# Reading a minibinder's interface with an outer membrane barrel

The starting design is a 64-residue minibinder with two helices, set against the loops and neighbouring strands of an outer membrane protein beta-barrel domain-containing protein from Nitrobacteraceae.

Target: MKKLLLASASLFALSALAPASAADLAARPYTKAPVAPIAVYNWSGFYLGANAGGGWSRNCWDLTSVGPFVVAPAVAEGCHNATGALVGGQIGYRWQSANWVFGLEAQGDWADLKGSNISSPAALAPLVNETRIDAIGLFTGQIGYAWNNVLWYVKGGAAVTHNKYTGSFGGVTLDTANETRWGGTVGTGIEFGFAPNWSVAVEYNHLFMGRHNETFTFLGVTTRTDSIKQDVDMATVRLNYTFGGPVVAKY

Starting design: DYLIIRIIGYINIAGQFELEIKKLEYDIKKNPDLDVEEKRRKIRKARKANRMAIYYAKKDIEQL

Predicted structure:
């Protein structure tokens, strides 16, 4: 076992802590031994990577019209969580100044977040309302702090979701709506450089997608409209490759 | 109150299924070799859903 090498490193560190008394400094001959380069992980550069994880989206539907008839005030149909898997990729650029890391990133994920609820008795029970999110994009700036090969960061920016909404009655699809929705996101993560040019991270993002009115159709005919509020939470494991010299010797 | 709007909603749902049934019946007549059994299965489901929507509409009409 190589435990003696670890103990030897500890003893060298302890001898380096010897107090700098005048006698101790004067007694030690100063020689310029070759200084072994200290490998310092450098977060600067372009990077690309892949990610996978899970998402949880709360979607709350309010009925706002039935055919040509406006429902005022809107009648809540209830909420459901659209949950499922995420997989995708990211590209970005980081630049490091001392321990601070700044960056920009674009991320795109295929998603399979699905969930449903039965409409409320005050609205159209037993109509089943389903949300499916099949794609997510994040366009963010980031600020982080590095301890050599450990990076903690926060992100903020824009988010986009691609949504498919379905109403079903008696087990049969009644109507659908599609939308691409823009919103904002914040997130945080911890990233570890584990090899030259390679890092792994865990990241959490919260997406604020707001409330949008949706027109549902079947065979080109409007069946109803709903106002849908969406919030998304994401957790991902990420693998990044950084181009250039992410390990820099400091002298 | 929302009872009248809800009645209109169930009638509209029933009407949408009647349109779906008519379209599927037309598609079977026009292209009788393509997925006929699948389309007939969809028609059976849509008729059941149509009857269900009419049931809920009638139930609400009785409350007027």
């Amino acid at each position: 076992m190589k435990k003696l090498l670890l103990a030897s490193a500890s003893l060298f560190a302890l001898s380096a802590l010897a107090p700098a008394s005048a006698a101790d400094l004067a007694a030690r001959p100063y020689t310029k031994a070759p200084v072994a380069p200290i490998a310092v992980y450098n977060w600067s550069g372009f990077y690309l990577g892949a990610n996978a994880g899970g998402g949880w989206s709360r979607n709350c539907w309010d009925l706002t019209s039935v055919g040509p008839f406006v429902v005022a005030p809107a009648v809540a149909e209830g909420c459901h969580n659209a949950t499922g898997a995420l997989v995708g990729g990211q590209i970005g650029y980081r630049w490091q100044s001392a321990n601070w890391v700044f960056g920009l990133e674009a991320q795109g994920d295929w998603a399979d977040l699905k969930g449903s609820n039965i409409s409320s008795p005050a609205a159209l029970a037993p109509l089943v309302n389903e949300t499916r999110i099949d794609a997510i994009g994040l366009f963010t700036g980031q600020i982080g702090y590095a301890w050599n090969n450990v990076l903690w960061y926060v992100k903020g920016g824009a988010a986009v979701t691609h949504n498919k909404y379905t109403g079903s009655f008696g087990g049969v699809t009644l109507d659908t709506a599609n939308e691409t929705r823009w919103g904002g996101t914040v997130g945080t993560g911890i990233e570890f450089g584990f090899a030259p040019n390679w890092s792994v991270a865990v990241e959490y993002n919260h997406l604020f997608m707001g409330r949008h009115n949706e027109t549902f159709t079947f065979l080109g005919v409007t069946t109803r409209t709903d106002s849908i509020k969406q919030d998304v939470d994401m957790a991902t494991v990420r693998l990044n490759y950084t181009f250039g010299g992410p390990v820099v010797a400091k002298y | 109150d929302y009872l009248i709007i809800r009645i209109i909603g169930y009638i509209n749902i029933a009407g949408q299924f009647e349109l779906e049934i008519k379209k599927l019946e037309y598609d079977i007549k026009k292209n009788p070799d393509l997925d006929v059994e699948e389309k007939r299965r969809k028609i059976r489901k849509a008729r059941k859903a149509n009857r269900m929507a009419i049931y809920y509409a009638k139930k609400d009409i009785e409350q007027l």

Helix 1 makes most of the contacts, running from the target's V71 and V75, past F169 and L174, to F218 and L219. Helix 2 leans on the target's P126, F169 and V172. Every structure and outcome here is a computer prediction, with no laboratory measurement behind it. Each variant carries one binder edit and is compared with the working design, the best so far.

## Around the target's F169 and F69

How would binding shift if the binder took on F17Y? F17, in helix 1, rests against the target's F169, V172 and L174.

Result: It would likely weaken sharply, and F17 stays. The variant cannot be placed on the target with confidence. Tyrosine adds only a hydroxyl, which probably gives up water without finding a partner among these nonpolar side chains.

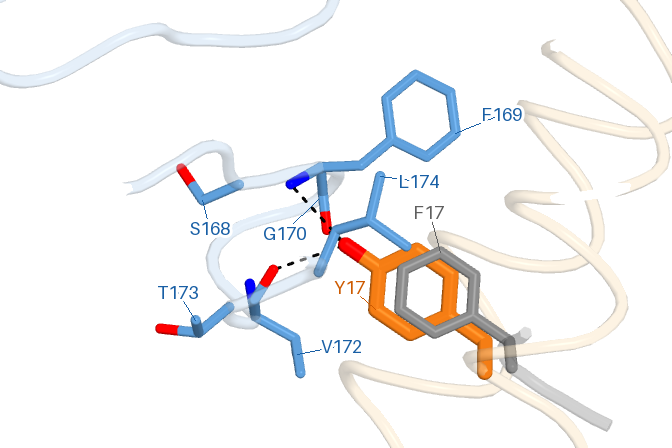
F17Y near target F169, V172 and L174, with the old side chain gray, the new one orange and target residues blue. Only one of the repeated predictions is pictured each time, with dashes for its possible hydrogen bonds; the discussion ignores those that don't recur across predictions.

Does the I8V variant bind better or worse than the working design? I8, in helix 1, touches the target's loop residue F69.

Result: Neither; predicted binding is about the same, so I8 is kept. Valine still reaches F69, suggesting that isoleucine's extra carbon adds little.

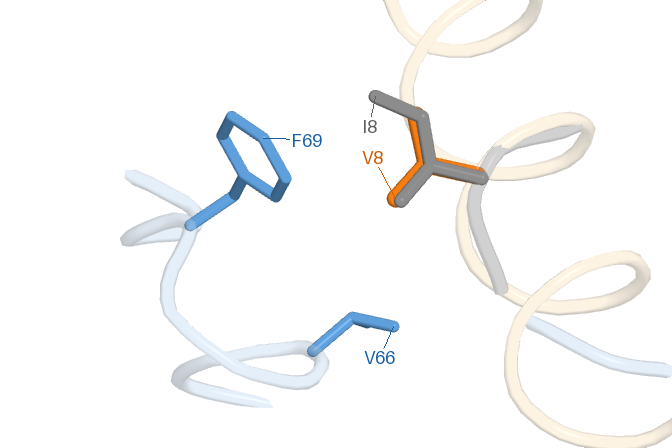
I8V with target V66 and F69.

How is the thermodynamic favourability of binding affected by A49V? A49, in helix 2, sits against the target's V172.

Result: It is predicted to fall steeply, and the edit is dropped. No reliable bound arrangement emerges. Valine may be too bulky where the helix comes this close, and its branched side chain also suits a helix less well than alanine does.

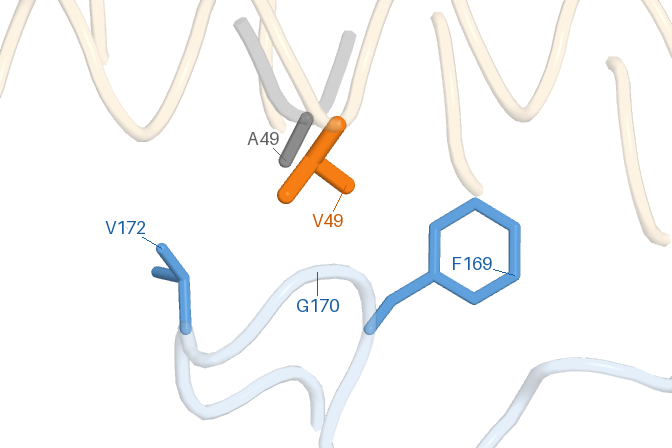
A49V beside target F169, G170 and V172.

What would I13R do to binding? I13, in helix 1, lies against the target's F169 and L174.

Result: It would probably weaken greatly, so I13 remains. The prediction settles on no dependable placement. Arginine brings a charge into a greasy patch, where the cost of shedding water is unlikely to be repaid.

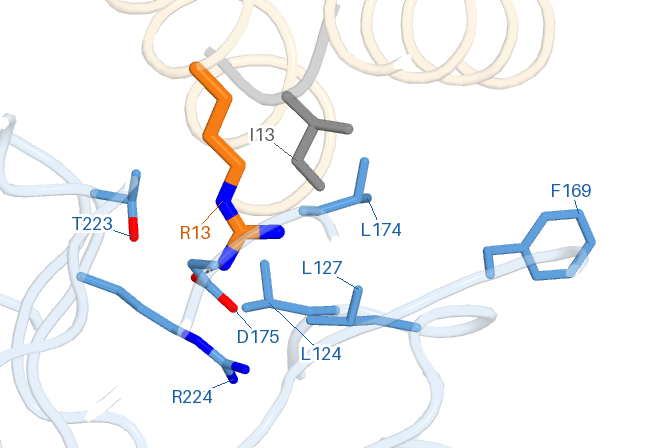
I13R among target residues including L124, F169, L174 and D175.

## The edge by the target's F218 and L219

Is L19F a better or worse binder than the working design? L19, in helix 1, has no consistent contact with the target here.

Result: Neither; modelled binding hardly moves, and the edit is set aside. The new ring does meet the target's F218 and L219, but perhaps this edge is too exposed for the contact to pay.

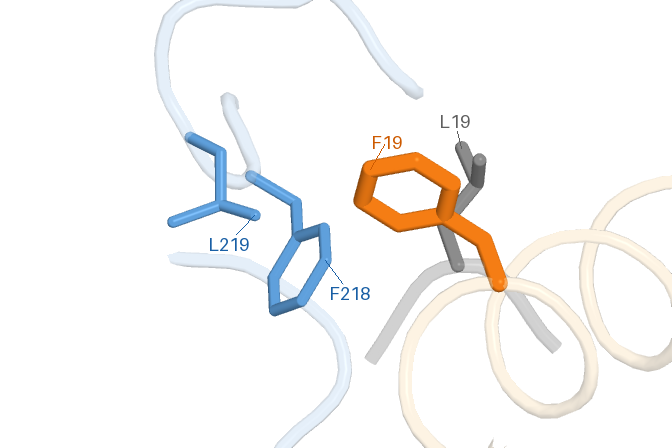
L19F with target F218 and L219.

Does binding become more or less favourable with L19M, which puts a flexible side chain in place of that same unengaged leucine?

Result: It is expected to be essentially unaffected, and L19 stays. Methionine only grazes the target's L219. With leucine, phenylalanine and methionine faring alike, this position seems to contribute little.

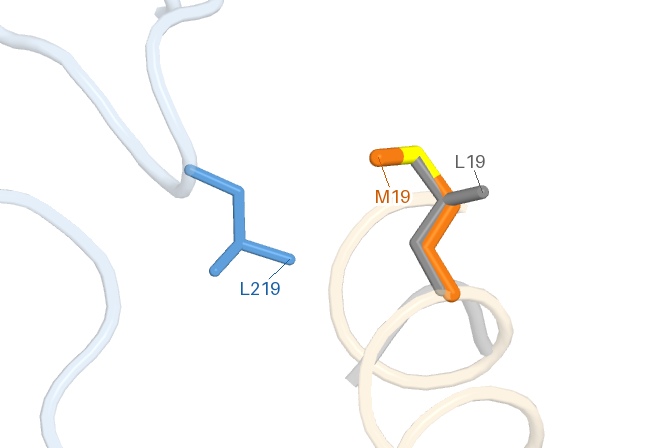
L19M with target L219.

## The start of helix 1

How would binding respond to R6I? R6 hydrogen-bonds to the backbone of the target's P121 and lies against A123.

Result: It would probably not shift much, so R6 is retained. Isoleucine contacts the target's L63, V66 and A123, and the binder sits differently. Nonpolar contact may offset the lost hydrogen bond, though the changed placement clouds the comparison.

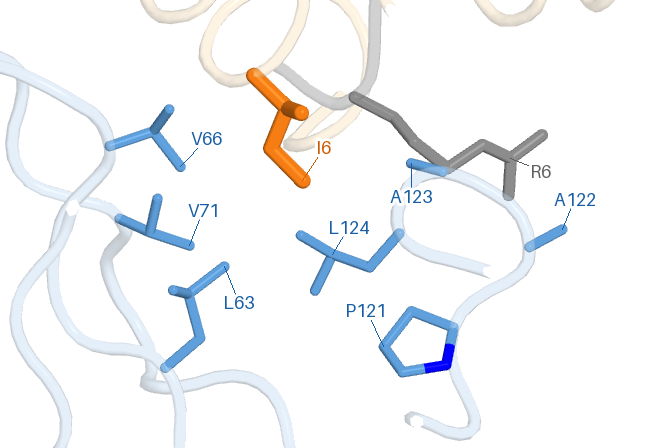
R6I near target L63, V66, P121 and A123.

Would Y2W bind better or worse than the working design? Y2 touches the target's V71, P73 and V75 and hydrogen-bonds to the P73 backbone.

Result: Better; predicted binding improves, and this variant becomes the working design. Tryptophan contacts the target's L63, V71, V75 and A123 and hydrogen-bonds to the A122 backbone. Its larger ring plausibly bridges these stretches of the target, with its NH as the donor.

Other contacts move too. Binder I5 switches from target V71 to F69, and binder R6 trades its packing on A123 for hydrogen bonds to the target backbone at A122 and A123. Binder Q16 loses target T223.

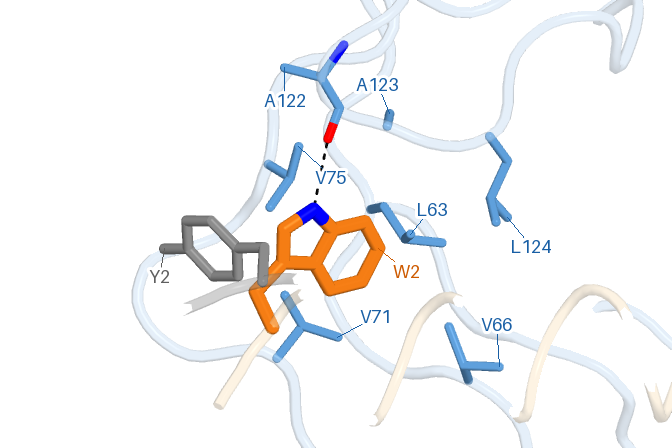
Y2W among target L63, V71, V75, A122 and A123.

## Along helix 1

How does N12Q affect the favourability of binding? N12 hydrogen-bonds to the backbone of the target's T223 in the starting design, but has no stable contact in the working design.

Result: It goes up in the prediction, and N12Q is carried forward with Y2W. Glutamine makes the hydrogen bond to the T223 backbone. It offers the same amide on a side chain one carbon longer, which likely gives it the reach needed.

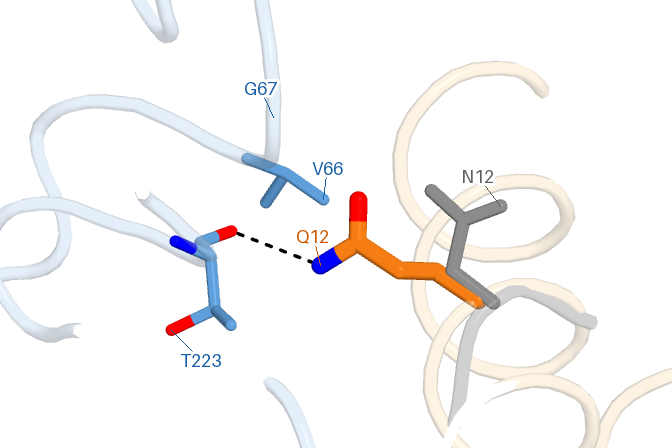
N12Q with target V66, G67 and T223.

How would binding shift with F17L? F17 still lies against the target's F169, V172 and L174.

Result: It would probably strengthen, and F17L joins the working design. Leucine keeps V172 and L174 but leaves F169. Binder Q12 now also leans on target T223, K45 reaches V172 and A49 meets F169, while binder M52 loses target G170. A smaller side chain may let the helices settle more snugly. Together with F17Y, this suggests a site suited to something compact and nonpolar.

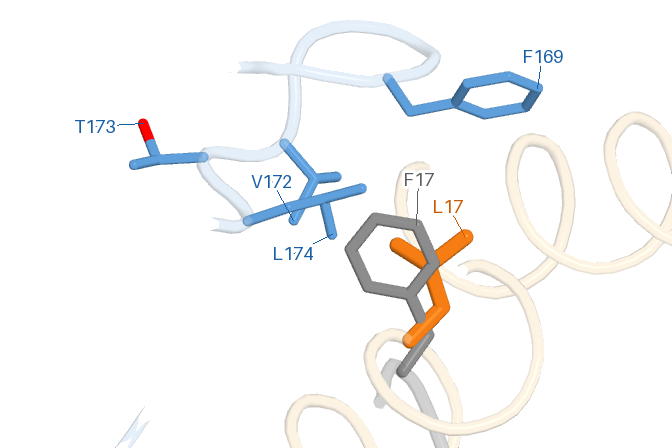
F17L beside target F169, V172 and L174.

Does W2H bind better or worse than the working design? W2 contacts the target's L63, V71, V75 and A123, with a hydrogen bond to the A122 backbone.

Result: Neither; computed binding is much the same, and W2 stays. Histidine touches the target's V71, A72 and V75 and hydrogen-bonds to the P73 backbone. Binder I5 regains target V71, and binder R6 rests on A123 again. This resembles the earlier tyrosine arrangement, so the contacts do not explain why histidine keeps pace with tryptophan.

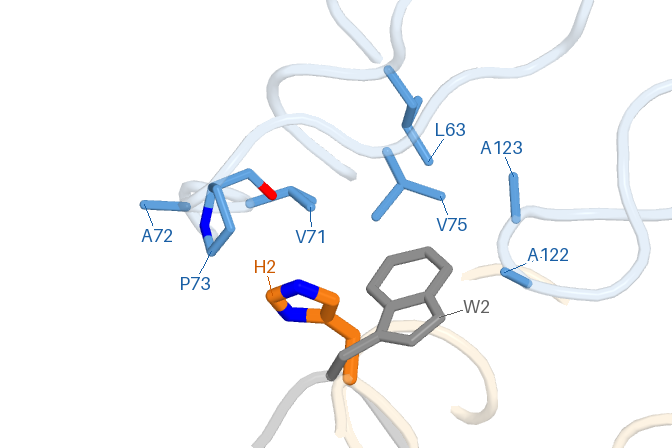
W2H near target V71, A72, P73 and V75.

What happens to the favourability of binding with Q16I? Q16 hydrogen-bonds to the backbone of the target's L174 and lies against L174 and F218.

Result: It is predicted to stay about level, so Q16 is kept. Isoleucine holds both nonpolar contacts without the hydrogen bond, and binder E20 comes to rest on target F218. Either the bond is worth little or the altered packing makes up for it.

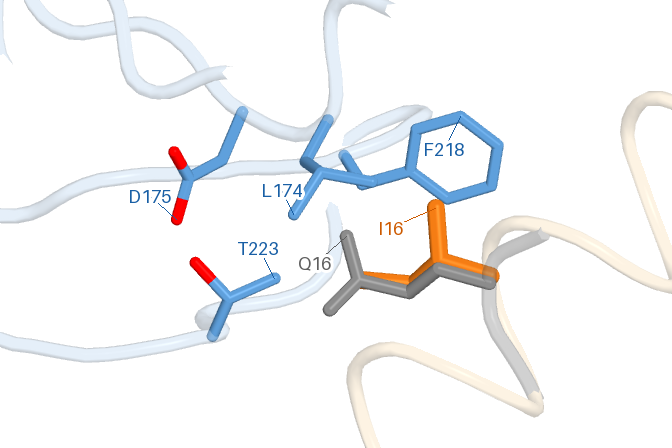
Q16I with target L174, D175, F218 and T223.

## Helix 2 and the flanks of the interface

How would binding change if the binder took on A53L? A53, in helix 2, sits against the target's F169.

Result: It would likely weaken a great deal, and A53 remains. Leucine still touches F169, but binder I13 loses that residue, Q16 no longer packs against target L174, and K45 loses target V172. The larger side chain probably acts as a wedge, holding its neighbours off the target.

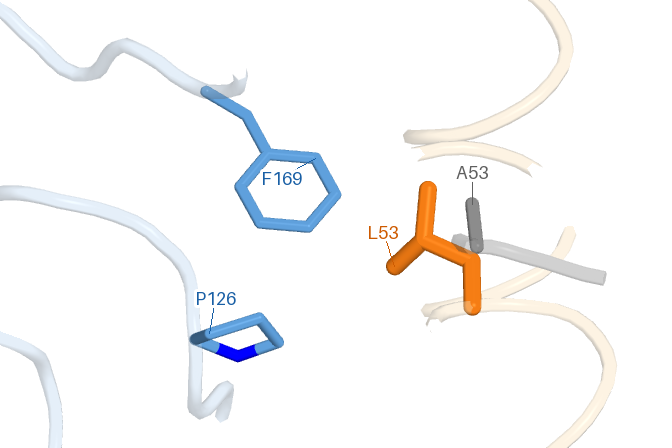
A53L beside target P126 and F169.

Is E20S better or worse at binding than the working design? E20, in helix 1, only brushes the target's V172.

Result: Neither; expected binding is about the same, and the edit is not adopted. Serine makes only a glancing contact with the target's F218. Neither the charge nor the length of glutamate appears important at this margin.

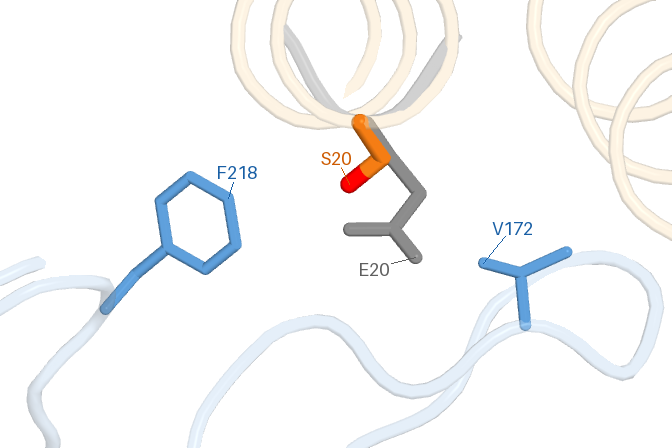
E20S with target V172 and F218.

How is the favourability of binding affected by R6Y? In the working design, R6 hydrogen-bonds to the target backbone at P121 and A122.

Result: It is predicted to drop sharply, so R6 stays. Tyrosine keeps a hydrogen bond to A122 and lies against target A122, A123 and L124. Binder I5 gains target V71, and Y10 gains A125. However, binder W2 loses target L63, A123 and its hydrogen bond to A122. The rigid ring probably crowds out the tryptophan. Isoleucine is tolerated here in the earlier design with Y2, so the trouble may be shape more than lost charge.

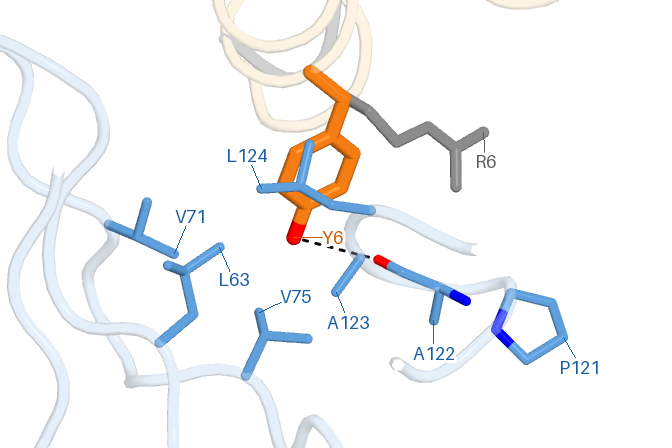
R6Y near target L63, P121, A122, A123 and L124.

## What this target wants from a binder

The best design overall carries Y2W, N12Q and F17L. It is predicted to bind far better than the starting design, and its interface is modelled with confidence.

Final design: DWLIIRIIGYIQIAGQLELEIKKLEYDIKKNPDLDVEEKRRKIRKARKANRMAIYYAKKDIEQL

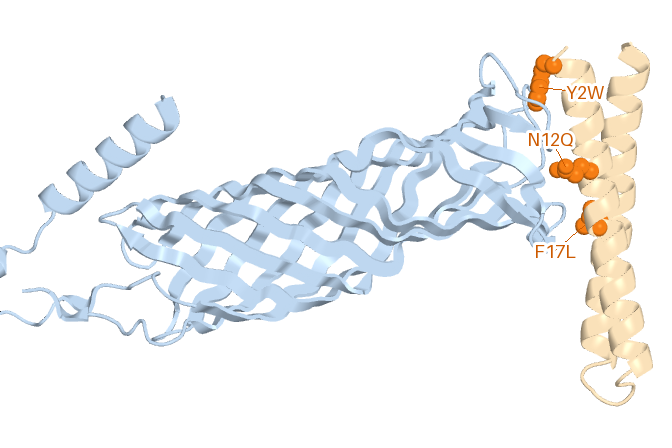
The final complex, with the target pale blue, the binder pale orange and the side chains that differ from the start as orange spheres.

The predictions favor a close, nonpolar fit over the target's F169, V172 and L174. On the binder, that means isoleucine at 13, leucine at 17 and alanine at 49 and 53. They argue against a charge at 13, a tyrosine at 17 and added bulk at either alanine.

Around this core, they favor side chains that can hydrogen-bond to the target's backbone. Binder position 12 does well with glutamine reaching target T223. Position 2 suits tryptophan, which bonds to target A122 and covers L63, V71 and V75, although histidine does about as well. Position 6 suits arginine, and tyrosine there is best avoided beside W2.

Binder positions 8, 16, 19 and 20 accept the substitutions tried with little predicted effect. Binder I5, Y10, K45, M52 and Y56 also touch the target, but their importance is untested. A new contact is not enough by itself: the predictions favor side chains that fit without displacing their neighbours.